# Side-chain edits to a minibinder against a putative DsbA family isomerase

The starting design was a 63-residue minibinder directed at a putative DsbA family dithiol-disulfide isomerase. All structures and outcomes here were predicted computationally, and none has been tested by experiment.

Target sequence: MVALRVDVWSDILCPWCYIGKRNFETALGEFPDRDRVEIRWHSFELDPGMDREPQQTLLERHHRDLGGTIDDARARLAMVSDLAAQAGLAYDLPNAVPVNSFDAHRLTKLGDATVHGDAVRERVMRAYTGERAVLTDPETLVRLGADAGIDAEAVRNMLSGTDFADAVRDDERLAARFGVSGVPTFVFGERYGISGGRPPGDFRRALEQLGSSDPTGATPSSSRP

Starting binder sequence: MTEEEVKEEARKVIEEEGFDLDVDDLVSYYPFPDPKDPDTVRVAVYFKNGDFFYITLPRRRRR

Predicted complex (target, then binder):
Amino acid sequence: MVALRVDVWSDILCPWCYIGKRNFETALGEFPDRDRVEIRWHSFELDPGMDREPQQTLLERHHRDLGGTIDDARARLAMVSDLAAQAGLAYDLPNAVPVNSFDAHRLTKLGDATVHGDAVRERVMRAYTGERAVLTDPETLVRLGADAGIDAEAVRNMLSGTDFADAVRDDERLAARFGVSGVPTFVFGERYGISGGRPPGDFRRALEQLGSSDPTGATPSSSRP
Amino acid sequence: MTEEEVKEEARKVIEEEGFDLDVDDLVSYYPFPDPKDPDTVRVAVYFKNGDFFYITLPRRRRR
Repeated sequence: MVALRVDVWSDILCPWCYIGKRNFETALGEFPDRDRVEIRWHSFELDPGMDREPQQTLLERHHRDLGGTIDDARARLAMVSDLAAQAGLAYDLPNAVPVNSFDAHRLTKLGDATVHGDAVRERVMRAYTGERAVLTDPETLVRLGADAGIDAEAVRNMLSGTDFADAVRDDERLAARFGVSGVPTFVFGERYGISGGRPPGDFRRALEQLGSSDPTGATPSSSRP
Repeated sequence: MTEEEVKEEARKVIEEEGFDLDVDDLVSYYPFPDPKDPDTVRVAVYFKNGDFFYITLPRRRRR
């Protein structure tokens, strides 16, 4: 029996999304009723109009968009990478290649349909954040899908058509119905949300509060010491 | 709807659900249509720490 539903919006190009995913997974692994938690992963595109051709590294984009010196941009990315390292993730953000993420999201939908969804999400997020992958390149997506257990031919067939395009767009429309405007966002039981790549303790507290049954409706008070 | 109406309903939900949040830390809110009830809106209320939850308020008819 499902005790708690958690809806998660994320984008492959979002470094905080991979940190958030790992920290949520850490909290979930410690949660005694983890087998009764249903997780629904939803696509979200931070920039749906982003070019499919590589234009610049993430470092160059941060420098251009946020100003300051190139060393200022490098320092901002280093802070994110340090937080990723605390979660056990190996980032190489200055060399990441931001491109349109639509086809990578379609690959996650193919993964879900073939019981490889989490392996695909993990694989594409690692490829972007730490491996300089260009996620609009069809041969790259075929390789990442295969690493996650999906037949190369199935990925090529998906890429040649429009499979899962509507599923990605449906998730993005669903975000508006949940009041979600950024990623990562975790919505517990359709009633309580956490935004950002938060520490595991924040997710643990939410799982404990929202994932437990309260058959009496007794209200905790501020009287606890 | 007014900010006071939002805060009053948010305070009520905080107490009913036992959330460890202070209504004075509410930093923004976003109303959107409730597809299940045309006479209400759902409002996502956001707090300083990045937490949020939903409240329901009557829909004001404006045309």

The binder's third strand lay along a target strand, with binder G50 and F52 hydrogen-bonded backbone to backbone with target S195 and G193. Binder F19, L21, D51 and F53 gathered around target Y192, while binder F32 and Y54 rested against F178, in a target helix. Salt bridges joined binder E17 to target R191 and binder D51 to target R198.

A script chose the edits, all in the binder. Each variant was built on and compared with the best design so far, called the incumbent.

## 1. Y46Q

Y46, in the second strand, hydrogen-bonded to the backbone of target G179. Following Y46Q, the target was predicted to be bound about as well as by the starting design, which remained the incumbent. Q46 found no steady contact, and binder F32 stopped packing against G179. The tyrosine's hydrogen bond therefore appeared dispensable.

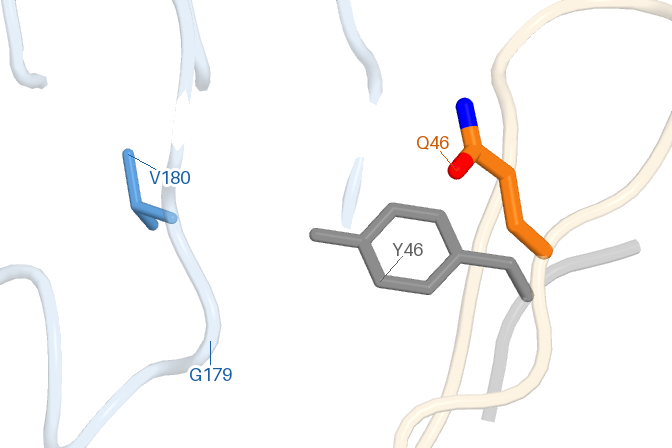
Y46Q beside target G179 and V180, with the old side chain in gray, the new one in orange and target residues in blue. In every panel, a dashed line is a polar contact in that particular model; only those that persist from model to model count as bonds in the text.

## 2. F32L

F32, in a loop, lay against target R177, F178 and G179. When F32L was introduced, the modelled complex was tighter, and the edit was carried forward. L32 packed only against F178, while binder P33 settled against target R177 and binder R42 lost its hydrogen bond to the target E190 backbone. The smaller leucine may have let the loop seat better while preserving a hydrophobic contact.

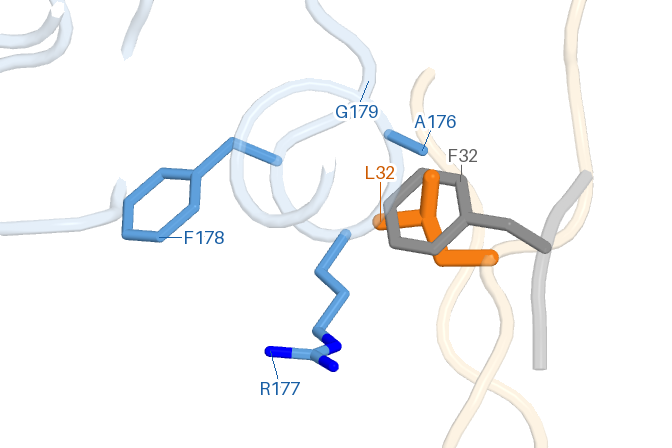
F32L beside target A176, R177, F178 and G179.

## 3. D34Q and Y54S

Loop residue D34 formed a salt bridge with target R177. Y54, in the third strand, packed against target F178, E190 and R191 and hydrogen-bonded to the F178 backbone. Together, the edits were expected to weaken binding greatly, and they were discarded. The binder took a different pose, in which Q34 had no steady partner and S54 only grazed target S181. Losing the large aromatic side chain was a plausible cause, but its effect could not be separated from that of the lost salt bridge.

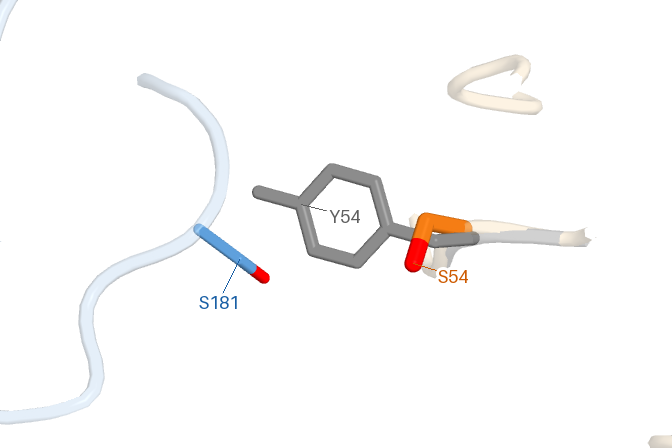
Y54S near target S181, with the old binder laid onto the new pose.

## 4. A44K

A44, in the second strand, had no steady contact with the target. Bearing the A44K substitution, the binder was predicted to bind more strongly, and it became the incumbent. K44 packed against target G179 and hydrogen-bonded to its backbone, and binder Y54 gained a backbone hydrogen bond with target R191. Binder Y46 lost its bond to G179, and binder E17 its backbone bond to target Q209. Lysine's length probably helped, carrying a hydrogen-bond donor to a target loop beyond alanine's reach.

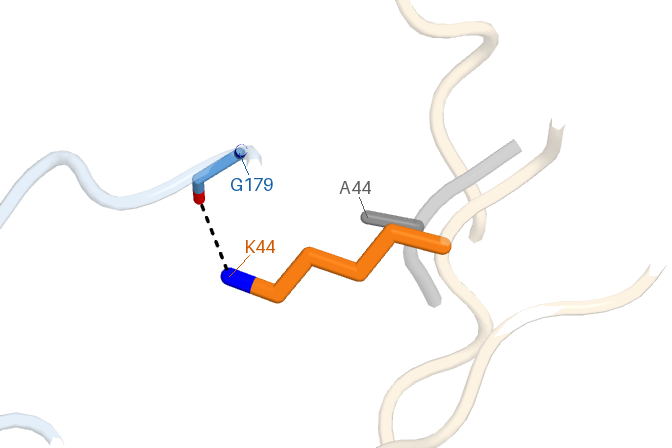
A44K beside target G179.

## 5. P33W and Y54Q

Loop residue P33 brushed target A176 and R177, while Y54 still lay against F178, E190 and R191. Following these edits, the target was predicted to be bound far less well than by the incumbent, which was retained. W33 made no steady contact, and Q54 barely reached F178 and R191. As in variant 3, replacing the tyrosine accompanied a large loss, suggesting that a smaller polar side chain could not fill its place. The bulky tryptophan may also have contributed.

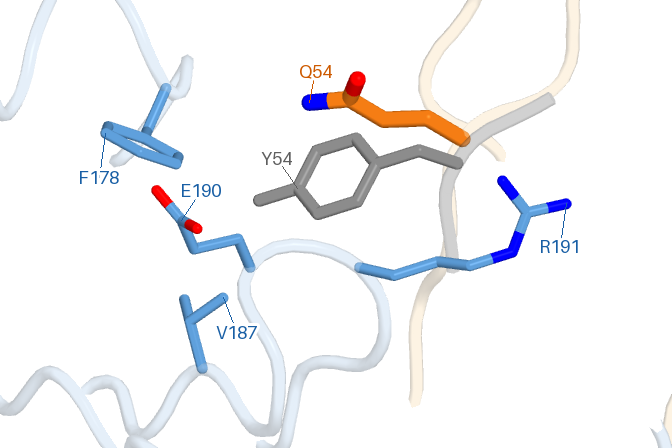
Y54Q beside target F178, V187, E190 and R191.

## 6. E17G and K36R

E17, in the first helix, formed a salt bridge with target R191, whereas loop residue K36 had no steady partner. When both edits were introduced, the computed complex was weaker, and neither was kept. G17 only skimmed target Q209, R36 remained unengaged, and binder G18 gained a backbone hydrogen bond to Q209. Loss of the charge pair, or glycine's tendency to loosen a helix, could account for this, although E17G was not tested alone.

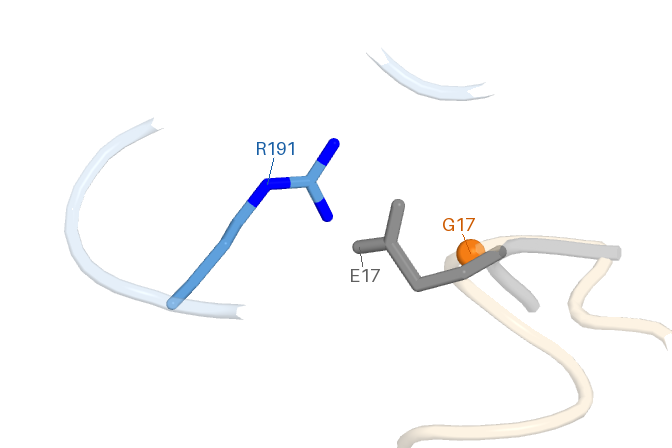
E17G beside target R191.

## 7. P35E and Y46D

Loop residue P35 made no steady contact, and Y46 by now only lightly touched target S195. The pair of edits was expected to improve binding, and both entered the incumbent. Neither new side chain engaged the target steadily, though binder E17 regained its backbone hydrogen bond to target Q209. Added negative charge might have suited this arginine-bearing surface, but the contacts offered no clear explanation, and neither edit could be credited alone.

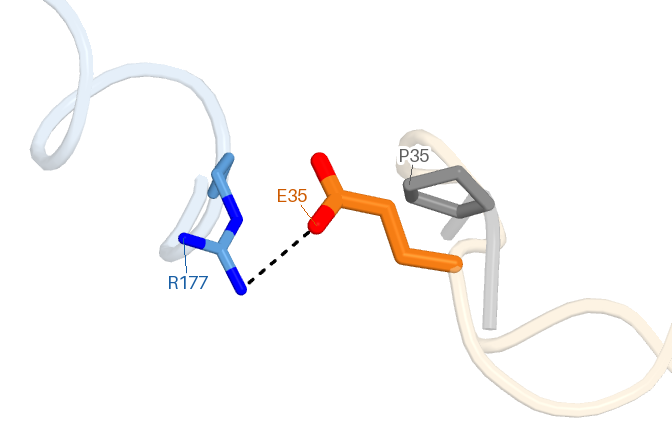
P35E near target R177.

## 8. P38S

P38 sat in a loop without a steady target contact. Bearing P38S, the binder was predicted to bind with essentially unchanged strength, and the incumbent stood. S38 also stayed clear of the target, so proline's rigidity seemed to matter little here.

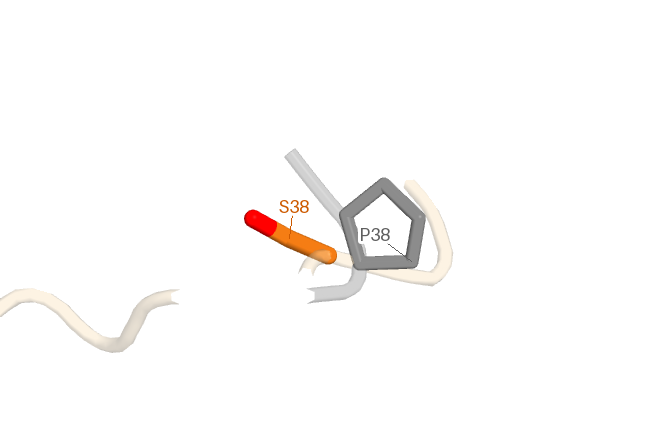
P38S, with no target residue close enough to be drawn.

## 9. E35Q

E35, in the same loop, had no steady partner on the target. Following E35Q, the target was predicted to be bound about as well as by the incumbent, and the edit was not adopted. Q35 was likewise unengaged. Because glutamine keeps glutamate's size without its charge, the result argued against a need for negative charge at this position.

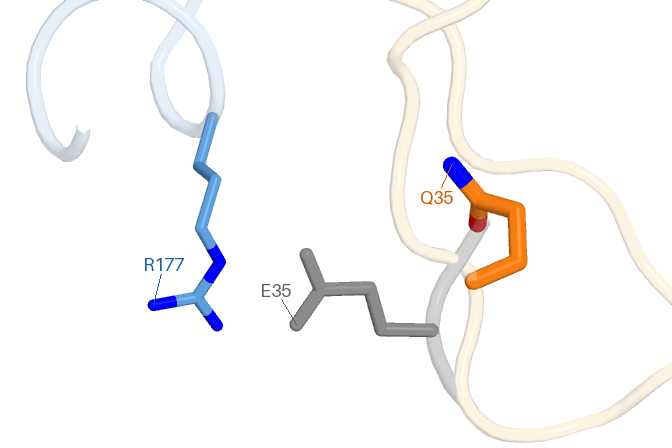
E35Q near target R177.

## 10. F53I

F53, in the third strand, packed against target Y192. When F53I was introduced, the modelled complex was about as tight as before, and the incumbent was unchanged. I53 kept the Y192 contact, while binder F19 and P33 gained packing against target L210 and R177, respectively. A branched hydrophobic side chain apparently served as well as an aromatic ring.

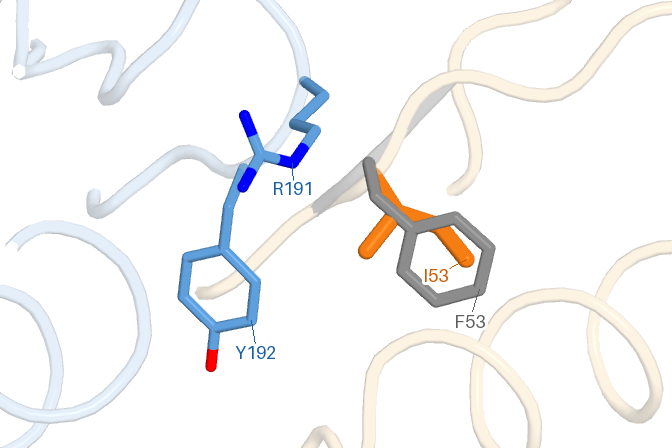
F53I beside target R191 and Y192.

## 11. L21K

Loop residue L21 also rested on target Y192. L21K was expected to leave binding much as it was, and it was not carried forward. K21 made no steady contact, and binder D51 lost its hydrogen bond and packing with Y192. Meanwhile, binder E17 gained a hydrogen bond to target Q209, and binder P33 packed against target A176 and R177. Either these gains offset the losses, or this side of Y192 contributed little.

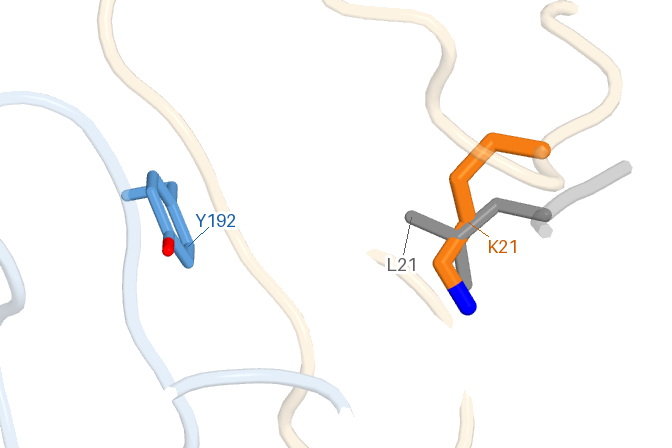
L21K beside target Y192.

## 12. P33D

In the incumbent, P33 made only glancing contact with target A176. Bearing P33D, the binder was computed to bind with about the same strength, so proline was retained. D33 formed no steady contact, despite the positive charge of target R177 nearby. The position appeared to lie at the margin of the interface.

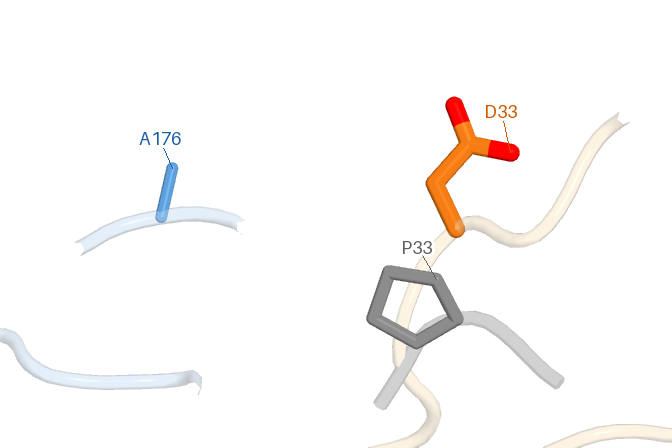
P33D near target A176.

## 13. L21G and I55F

L21 packed against target Y192, while I55, in the third strand, had no steady target contact. Following these edits, the target was predicted to be bound much less well than by the incumbent, and both were dropped. The pose shifted, and neither new residue engaged the target. Binder D51 lost its hold on Y192, while binder P33 gained packing against target R177.

Variant 11 had given up the same Y192 contacts at no evident cost, so their loss was an insufficient explanation. A flexible glycine at 21 or a bulkier residue at 55 may instead have disturbed the binder's own structure.

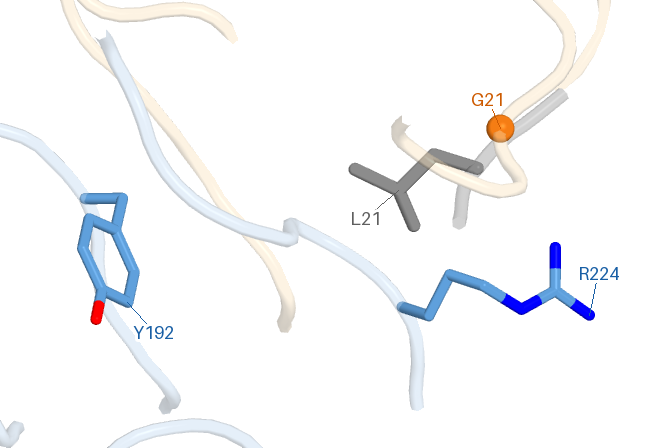
L21G with target Y192 and R224.

## 14. F53D

F53 lay against target Y192, as it had from the start. When F53D was introduced, the predicted complex was far weaker, and the incumbent was kept. D53 scarcely touched target R191 and Y192, and binder L21 and D51 also lost their contacts with Y192. New packing of binder F52 against target Y192 and I194, and of binder Y54 against target V187, did not compensate. Since isoleucine had been tolerated, the likely problem was a short, charged side chain in a hydrophobic cluster.

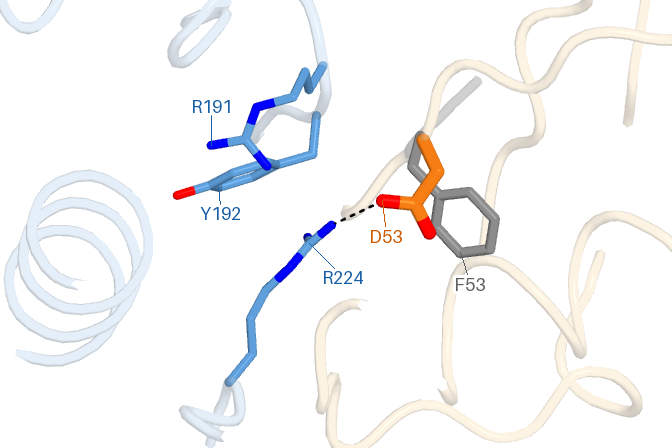
F53D with target R191, Y192 and R224.

## 15. F52N

F52, in the third strand, packed against target T185, V187 and G193 and paired with the G193 backbone. F52N was expected to weaken binding sharply, and it was rejected. The binder adopted a different pose, with N52 hydrogen-bonded to target S195 and the original contacts at this position gone. The phenyl ring had probably anchored the strand pairing by covering a patch of small target side chains, which the smaller, polar asparagine could not do.

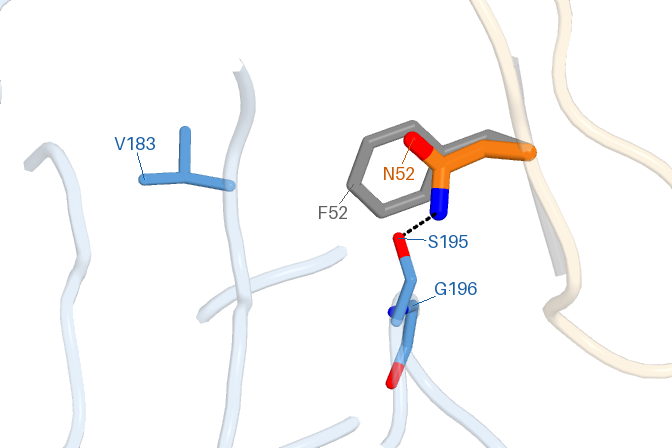
F52N near target V183, S195 and G196, with the old binder laid onto the new pose.

## 16. V13L and I55G

Neither V13, in the first helix, nor I55, in the third strand, touched the target steadily. Bearing both substitutions, the binder was predicted to bind far less strongly, and the incumbent stayed. Neither new residue made a steady contact. Binder F52 and Y54 gained packing against target I194 and V187, respectively, and binder E17 lost its backbone bond to target Q209.

These small changes did not explain so large a loss. Glycine may have destabilized the binding strand, consistent with a structural role for I55 here and in variant 13, but neither variant isolated that position.

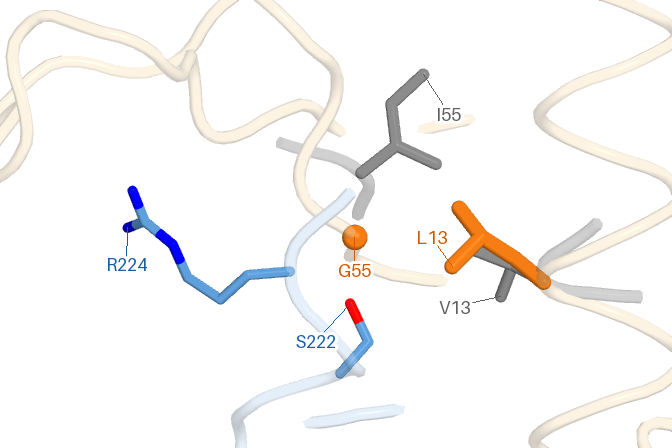
V13L and I55G with target S222 and R224.

## The final design and what the target favors

The best design was variant 7, carrying F32L, P35E, A44K and Y46D. It was predicted to bind far better than the starting design, and its interface was modelled with confidence. The original strand pairing persisted, binder R42 now hydrogen-bonded to the target R177 backbone, and binder K44 packed against target G179, though without its earlier hydrogen bond.

Final binder sequence: MTEEEVKEEARKVIEEEGFDLDVDDLVSYYPLPDEKDPDTVRVKVDFKNGDFFYITLPRRRRR

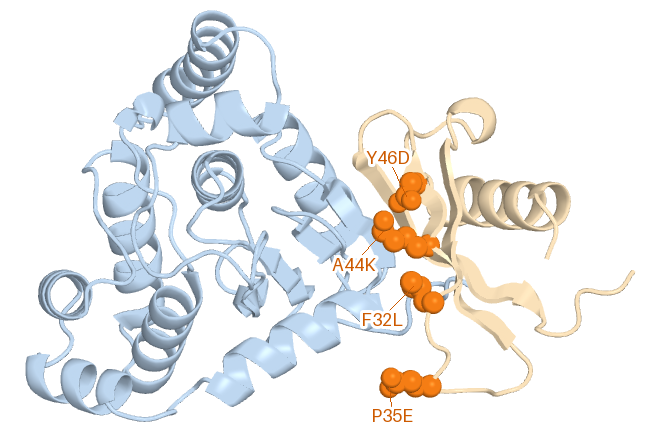
The final complex, with the target in pale blue, the binder in pale orange and side chains that differ from the start as orange spheres.

The predictions favored a binder strand paired with target G193 and S195 and supported by large side chains at binder positions 52 to 54. They favored phenylalanine at 52 over target T185 and V187, and a hydrophobic residue, phenylalanine or isoleucine, at 53 against target Y192. Tyrosine at 54 against target F178, E190 and R191 also appeared important, although it was only replaced alongside other edits.

Around this strand, the predictions favored leucine over phenylalanine at binder position 32 and lysine over alanine at 44. More tentatively, they supported keeping binder E17 opposite target R191 and isoleucine at 55. Binder D51 paired with target R198 in both the starting and final designs but was never edited. Positions 21, 33, 35, 38 and 46 each tolerated a polar replacement.

The changes most clearly to avoid were asparagine at 52 and aspartate at 53. Smaller polar residues at 54, glycine at 17, 21 or 55, and phenylalanine at 55 also warranted caution, since each appeared only in paired edits predicted to weaken binding.